# Side-chain substitutions at a nanobody interface with a Crp/Fnr regulator

This site on a Crp/Fnr family transcriptional regulator from Hymenobacteraceae combines helical glutamines, hydrophobic strand residues and flanking arginines. A binder must cover the nonpolar surface while replacing the hydrogen bonds that nearby polar groups would otherwise make with water. All structures and binding effects described here are computed and await experimental testing.

Target sequence: MDTLQQNILQKQFPQLEQPLLQEILQQSVLRQVEEGDEVLRSGQYIRSTILLLNGLLKVYREDDEGNEFLMYYLEPGNACALSIMCSARTEKSQIMAKAVEPSEVVLIPAQLSETWLGKYKTWQSFVIASYRQRFEELLQTLDSIAFKALDERLLFYLERHVKVRGTTIKLSHQQIADELNSSREVISRLLKKLEQTGALTLHRSYIEVHDLALV

Starting nanobody (VHH) sequence: EVQLVESGGGVVQPGGSLRLSCAASGFTFSIINMYWYRQAAGIERELIASIKKDGHTNYVDSVKGRFTISRDNSENTMYLQMNSLRAEDTGLYYCTAQREDDDDGFINIDIYWGQGTLVTVSS

The two are predicted to dock like this:
Amino acid sequence: MDTLQQNILQKQFPQLEQPLLQEILQQSVLRQVEEGDEVLRSGQYIRSTILLLNGLLKVYREDDEGNEFLMYYLEPGNACALSIMCSARTEKSQIMAKAVEPSEVVLIPAQLSETWLGKYKTWQSFVIASYRQRFEELLQTLDSIAFKALDERLLFYLERHVKVRGTTIKLSHQQIADELNSSREVISRLLKKLEQTGALTLHRSYIEVHDLALV
Amino acid sequence: EVQLVESGGGVVQPGGSLRLSCAASGFTFSIINMYWYRQAAGIERELIASIKKDGHTNYVDSVKGRFTISRDNSENTMYLQMNSLRAEDTGLYYCTAQREDDDDGFINIDIYWGQGTLVTVSS
Repeated sequence: MDTLQQNILQKQFPQLEQPLLQEILQQSVLRQVEEGDEVLRSGQYIRSTILLLNGLLKVYREDDEGNEFLMYYLEPGNACALSIMCSARTEKSQIMAKAVEPSEVVLIPAQLSETWLGKYKTWQSFVIASYRQRFEELLQTLDSIAFKALDERLLFYLERHVKVRGTTIKLSHQQIADELNSSREVISRLLKKLEQTGALTLHRSYIEVHDLALV
Repeated sequence: EVQLVESGGGVVQPGGSLRLSCAASGFTFSIINMYWYRQAAGIERELIASIKKDGHTNYVDSVKGRFTISRDNSENTMYLQMNSLRAEDTGLYYCTAQREDDDDGFINIDIYWGQGTLVTVSS
């Protein structure tokens, strides 16, 4: 890597200690990738840690029909978290990555990046922060999926109640949440969303249903 | 099969000299980058010198001016000339080679290690 690339590396990874930055400069390979180029293919063993220096990568999976499911975008100054810990020769990658604009990636032999976990405290902190960020994003995605699925279940629950017991529902949000295996907070948000459409009205001690078909 | 074999280690007094060799086989030597690492007792391995396929060399500050790395592509051998040795130079010296995986691994870099040769600097 040359002097200009050294300056960019320091700028994008300012938290890394100087001895580590020098090892990266001496031990890593810089790759230029064009828009659309695959950086990581499904079924490939991963023996390098991938850092993004410039550009933007899409990290995704494919379903059985070839449809792409976006997991996240990797921005400069970050590592592909799976590439840090995916050193097993017994498992193949379940994810893909491609450049969505011209990009520069830094490739580090996985054996070296693993030894750095014991040698450089700033590397440890960087790796932990990378996984925490991915984990928080996955939690947000899981909440979104559960919320969408739960709205269909809530509508069915409300329709069944109205059919059997009338349009006045004298159940607490906690009671409804218990029946749907959800939290009171999630149910309250869904009910308020239905109120905003005009399908029901929320009162202090009961729910008045008008027309659930408005949804 | 890739093999790296170090030799030339031994016991030397402070201020003395040693020349380490790393004989490589199982790949095209002229297109790979080569490195020397040092491991003192109780310390993690440290990179001390490198020589790229194009001949460019780098050294850590603690050995700069005392150690010289070189390569002979016709003999598939890398060398480390160590002069003005100090007690803190004592350790196990490893050669390594890095090769880009040519199977289908755009992103993979394989690293190969020798078994190491011991250098002891003592009066």

Numbering is sequential along each chain, not by an antibody scheme. Residues belong to the binder unless assigned to the target, and each variant is built on and compared with the current lead.

## The hydrophobic strands and the glutamine pair

The first variant combines N58Q in CDR2 with F106I and I109V in CDR3. N58 rests on target Q26, F106 on target R31 and V33, and I109 on target V29, L107 and P109. In a phrase, predicted binding is far better, and all three substitutions are kept. Q58 hydrogen-bonds to target Q26, I106 shifts to target E38, V39, R41 and Q44, and V109 retains its partners. Smaller side chains may seat the loop better, although no substitution can be credited alone.

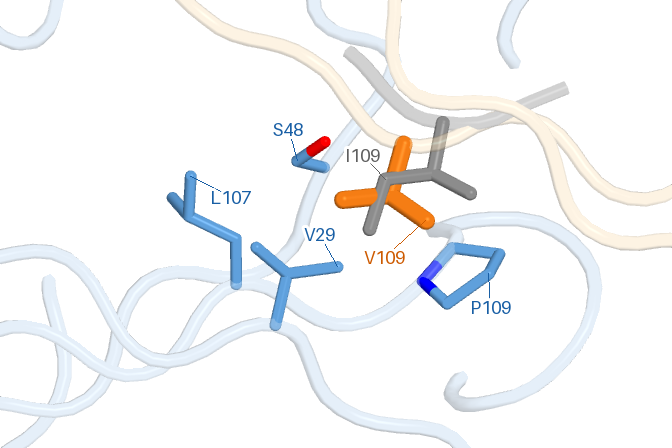
I109V beside target V29, S48, L107 and P109, with the old side chain gray, the new one orange and target residues blue. Here and below, any dashes link polar atoms that lie close in one sampled model; the text follows the consensus of the predictions, so the two can differ.

Y35H alters a CDR1 tyrosine that lies against target Q26 and Q27 and bonds to the former's backbone. The effect on binding is a probable improvement, and H35 enters the current lead. Histidine keeps the backbone bond and adds a hydrogen bond to target Q27, suggesting that a smaller polar group suits this spot.

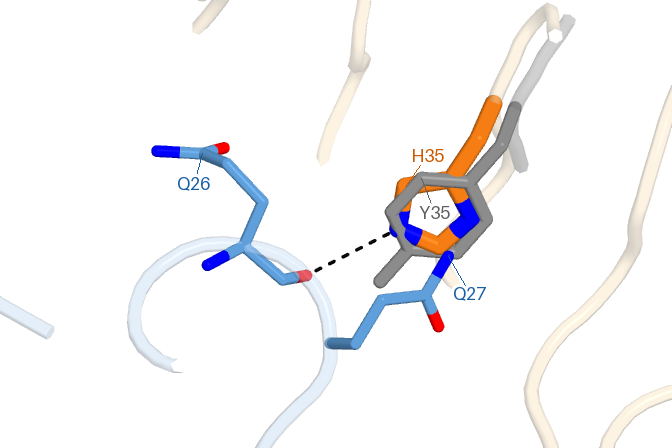
Y35H beside target Q26 and Q27.

H35Y reverses that substitution, accompanied by D110I and I111Q in CDR3. D110 forms a salt bridge with target R47, and I111 covers target P109 and Q111. This variant likely ranks far below the current lead. The hydrogen bond to target Q27 and the salt bridge disappear, and Q111 of the binder reaches only target P109. Any of these losses could contribute.

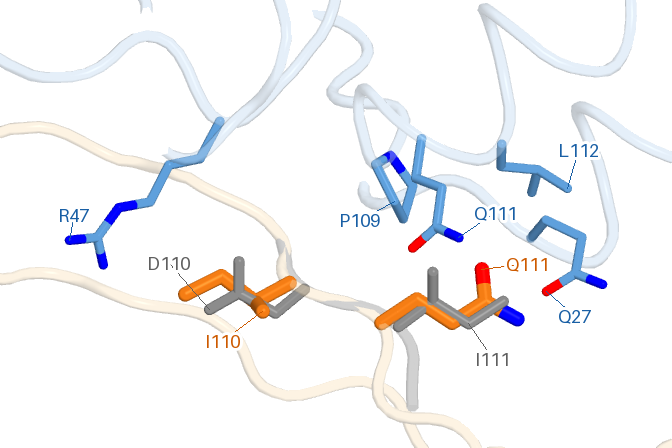
I111Q and D110I near target R47, P109 and Q111.

H35S comes with the CDR3 substitutions Q98I and G105R. H35 and Q98 both hydrogen-bond to target Q27, whereas G105 has no stable partner. The modelled interaction is stronger than that of the current lead, so all three carry forward. S35 still bonds to target Q27, I98 packs against it, and R105 merely grazes target E38. A small hydroxyl beside a nonpolar neighbor may accommodate the glutamine well.

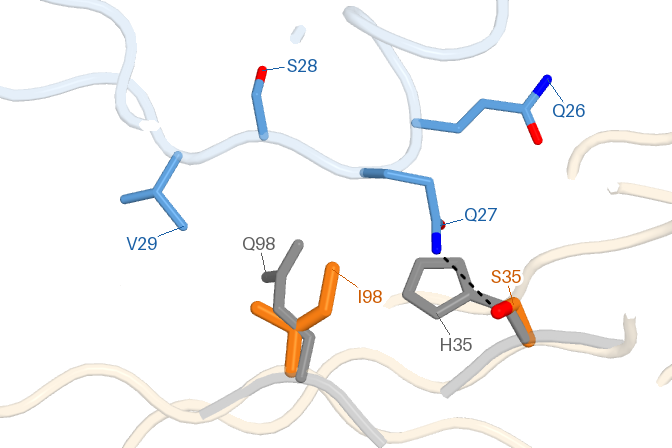
Q98I and H35S near target Q26, Q27 and V29.

## CDR2 and the CDR3 loop

I98P, D104N and I111L all fall in CDR3. I98 contacts target Q27, D104 brushes target R41, and I111 meets target P109, Q111 and L112. In short, the prediction is far worse. No reliable binding pose emerges, so contacts cannot explain the result, though proline might distort the base of the loop.

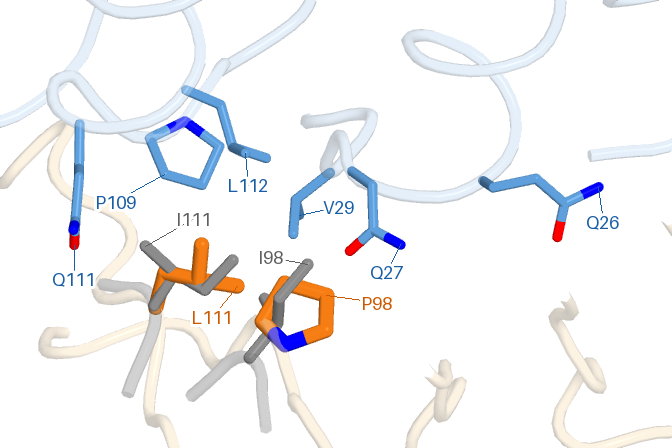
I111L and I98P near target Q27, P109, Q111 and L112.

K52V replaces a CDR2 lysine that only skims target M1, L25 and Q26. The computed effect is a probable wash, and K52 stays. Valine makes no persistent contact, consistent with a peripheral position.

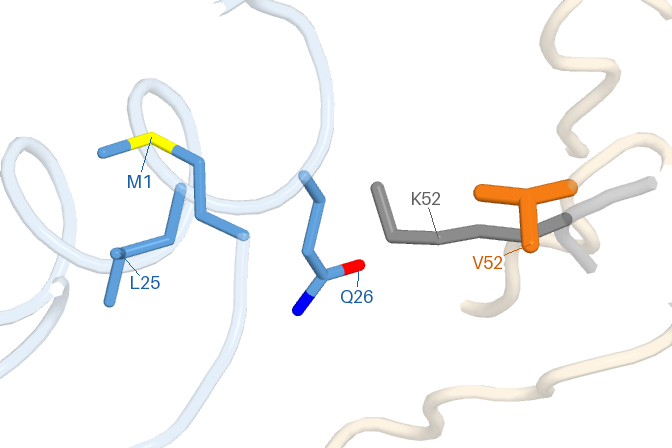
K52V near target M1, L25 and Q26.

S50I, I107Y and N108W span CDR2 and CDR3. S50 hydrogen-bonds to target Q26, I107 lies on target R31 and L107, and N108 rests against target R47. The variant likely ranks far below the current lead. Its placement is uncertain; the lost hydroxyl and the adjacent bulky rings are both plausible causes.

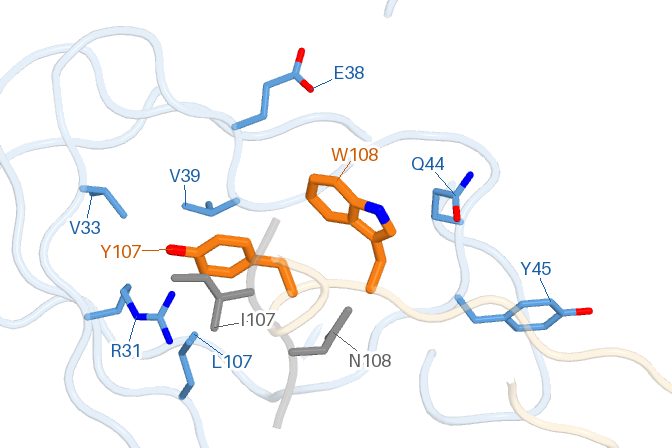
I107Y and N108W near target R31, V39, Y45 and L107.

Q58D puts a charge where glutamine leans on target Q26. The predicted interaction roughly matches that of the current lead, which is retained. Aspartate touches the same residue, suggesting that this contact depends little on length or charge.

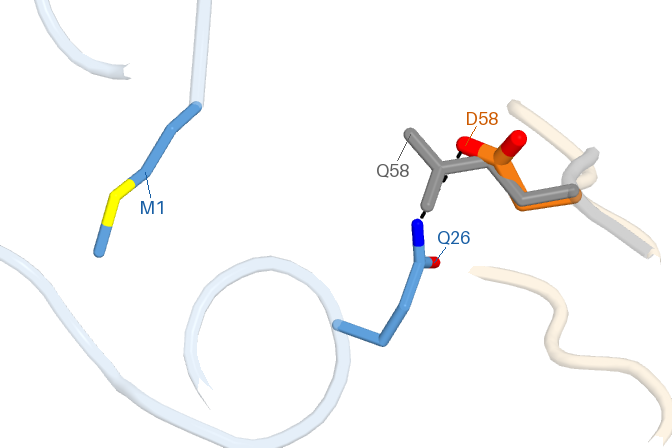
Q58D near target M1 and Q26.

## The arginines flanking the strands

Q58N, I107P and N108D alter residues that touch, respectively, target Q26, target R31 and L107, and target R47. In a word, predicted binding is better, and this variant becomes the current lead. N58 and P107 keep those contacts. D108 gains a salt bridge to target R47 and hydrogen bonds to the backbone of target R47 and S48 and to the serine's side chain. This network is a plausible source of the gain, though proline may also stiffen the loop.

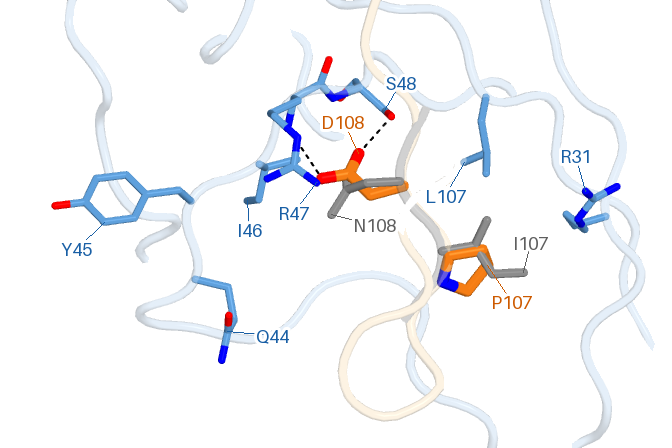
N108D and I107P near target R31, R47, S48 and L107.

E100W, D108Q and D110L replace acidic CDR3 residues: E100 pairs with target R31, and both aspartates with target R47. The modelled result is probably a draw, leaving the current lead in place. W100 covers target V29 and L107, Q108 bonds to the backbone of target Y45, R47 and S48, and L110 lies along target R47. Packing and neutral hydrogen bonds apparently offset the lost salt bridges.

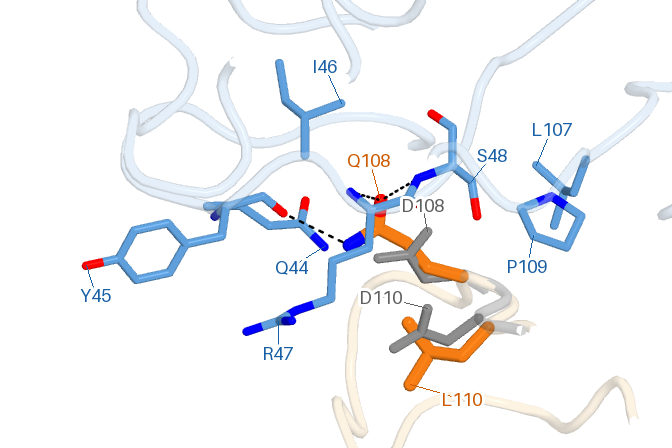
D108Q and D110L near target Y45, R47 and S48.

S35F, I106Y and P107D come next. S35 bonds to target Q27, I106 contacts target E38, V39 and R41, and P107 sits on target R31 and L107. The variant likely falls far below the current lead. Y106 keeps its partners and adds target Q44, while D107 pairs with target R31 but leaves target L107. F35 cannot hydrogen-bond through its side chain, and neighboring I32 and N33 lose contacts, so a displaced CDR1 may contribute.

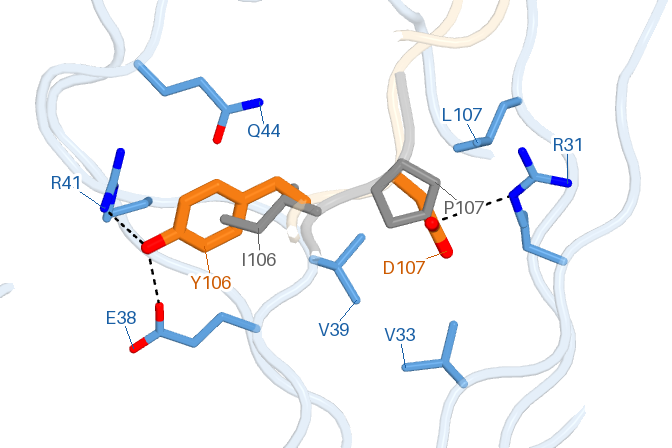
I106Y and P107D near target R31, E38, V39 and R41.

V109Y enlarges a valine nestled among target V29, L107, I108 and P109. The computed interaction is weaker than that of the current lead. Tyrosine gains a hydrogen bond to target R31 but leaves target I108 and P109, and I32 and N33 again lose contacts. The ring is probably too large for a site that accepts valine or isoleucine.

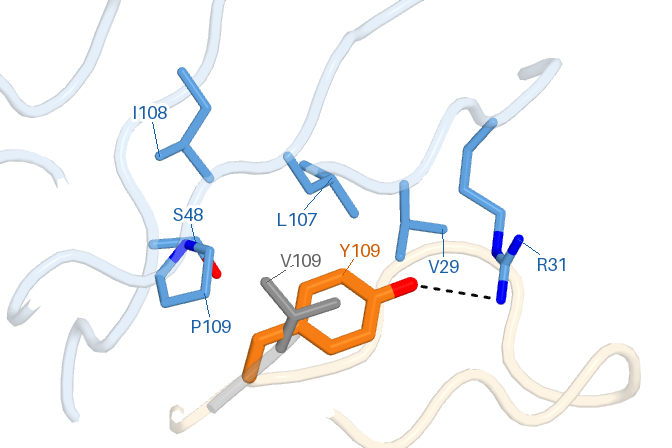
V109Y among target V29, R31, L107, I108 and P109.

S50Y, E100Y and D110E change the polar partners of target Q26, R31 and R47, respectively. Put briefly, predicted binding is far worse. Y50 touches target Q26 without a hydrogen bond, Y100 trades its salt bridge for one, and neither E110 nor the unchanged D101 pairs with target R47. Since positions 100 and 110 tolerate other replacements, bulk at 50 is a suspect, but it is not tested alone.

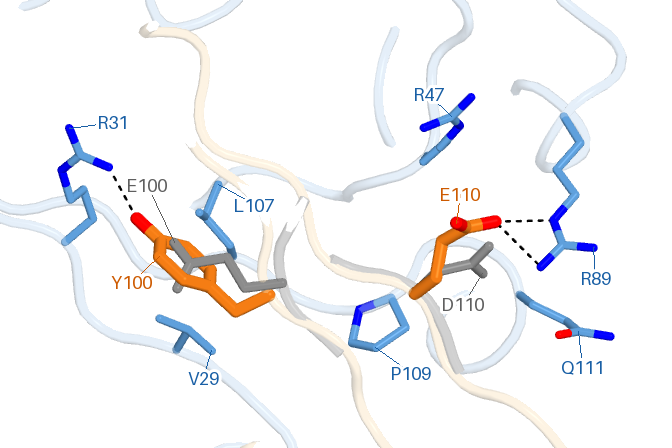
D110E and E100Y near target V29, R31, R47 and Q111.

## CDR1 and the end of CDR3

S35T, K52Y and V109Y affect the serine bonded to target Q27, the lysine at the fringe of target Q26, and the valine on the hydrophobic strands. The expected effect is a large impairment. T35 keeps its hydrogen bond and Y52 bonds to the backbone of target Q26, but Y109 loses target I108 and P109 and its backbone bond to target S48. V109Y is unfavorable alone and probably explains part of the decline.

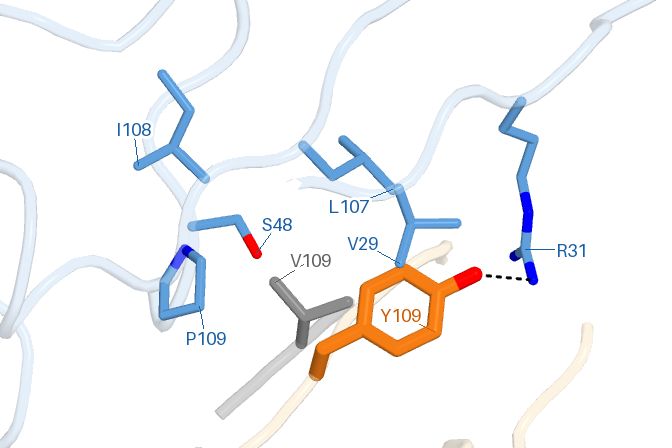
V109Y near target V29, R31, S48 and P109.

D108W, D110L and I111Y replace both aspartates at this end of the loop, which pair with target R47, and the isoleucine on target P109 and Q111. The variant likely ranks far beneath the current lead. No dependable pose is available to explain why. Both variants containing W108 share this result, which casts suspicion on tryptophan without isolating it.

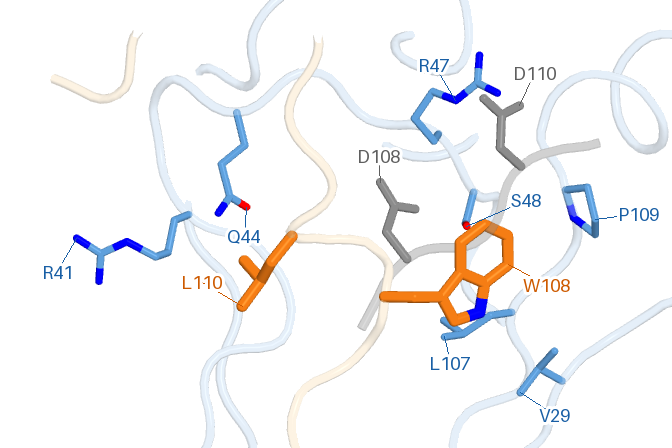
D108W and D110L near target R47, S48 and P109.

N33Y, D101W and D110Q change a CDR1 asparagine bonded to target Q26 and Q27 and aspartates paired with target R47. The modelled interaction is about as strong as that of the current lead, which stays. Y33 packs on both glutamines and bonds to the backbone of target S28, while W101 and Q110 lie against target R47. Broader packing may again compensate for lost charge pairing.

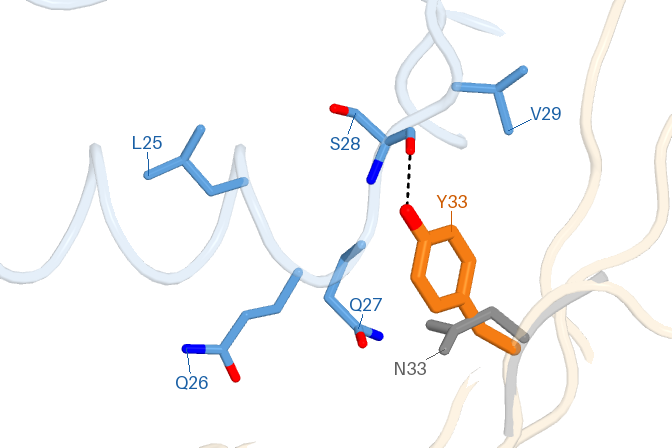
N33Y beside target Q26, Q27 and S28.

N33T, S35Q and I111S alter the CDR1 partners of target Q27 and the isoleucine covering target P109 and Q111. In sum, the prediction is far worse. The binder cannot be placed with confidence, so crowding at 35 and lost nonpolar surface at 111 remain conjectures.

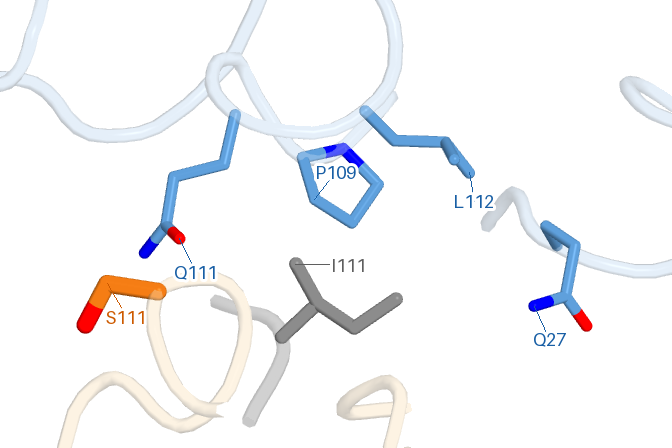
I111S near target Q27, P109, Q111 and L112, with the variant laid onto the earlier design's pose.

S35Y restores the starting tyrosine in place of the serine bonded to target Q27. The effect on binding is a probable impairment. Y35 packs on target Q26 and Q27 and bonds to the former's backbone, but the serine's hydrogen bond is lost, along with those of N33 and the contact between I32 and target V29. The ring may hold the rest of CDR1 away from the surface.

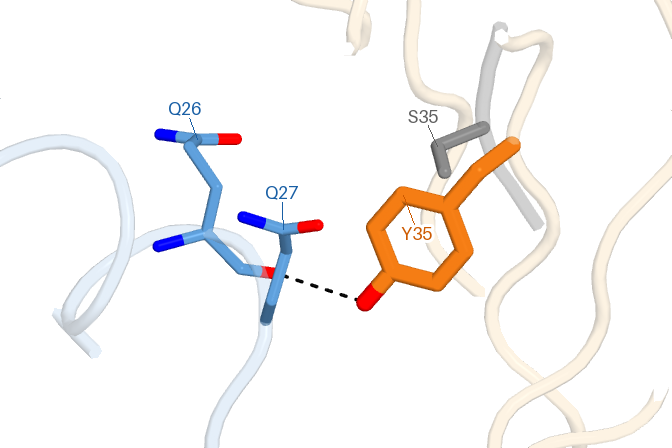
S35Y beside target Q26 and Q27.

## The interface as a whole

The best design overall is the variant that introduces Q58N, I107P and N108D. It differs from the start by Y35S, Q98I, G105R, F106I, I107P, N108D and I109V, with position 58 back at asparagine. Its interface is modelled with confidence, and it is predicted to bind far better than the starting nanobody.

Final sequence: EVQLVESGGGVVQPGGSLRLSCAASGFTFSIINMSWYRQAAGIERELIASIKKDGHTNYVDSVKGRFTISRDNSENTMYLQMNSLRAEDTGLYYCTAIREDDDDRIPDVDIYWGQGTLVTVSS

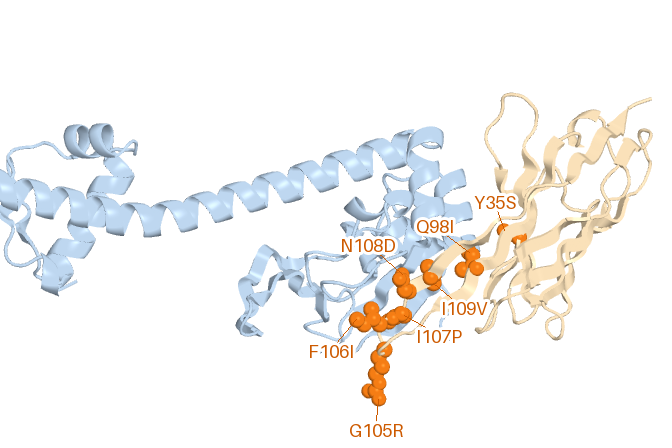
The final complex, with the target pale blue, the binder pale orange and side chains that differ from the start as orange spheres.

Against target Q26 and Q27, the predictions favor small hydrogen-bonding side chains at 35 and, less certainly, 50, supported by N33, framework Y37 and nonpolar I98. Over target V29, L107 and P109, they favor compact aliphatic residues such as V109 and I111. At target R47 and S48, position 108 appears best served by a carboxylate or amide that can bond to the backbone. Acids at 100, 101 and 110 suit the target's arginines but seem replaceable when other contacts compensate, and positions 52 and 58 allow some latitude.

The clearest substitutions to avoid are tyrosines at 35 and 109, each predicted to weaken binding on its own. Bulky residues at 50, tryptophan at 108, proline at 98 and replacements of I111 also look unfavorable, although that evidence comes only from combined substitutions.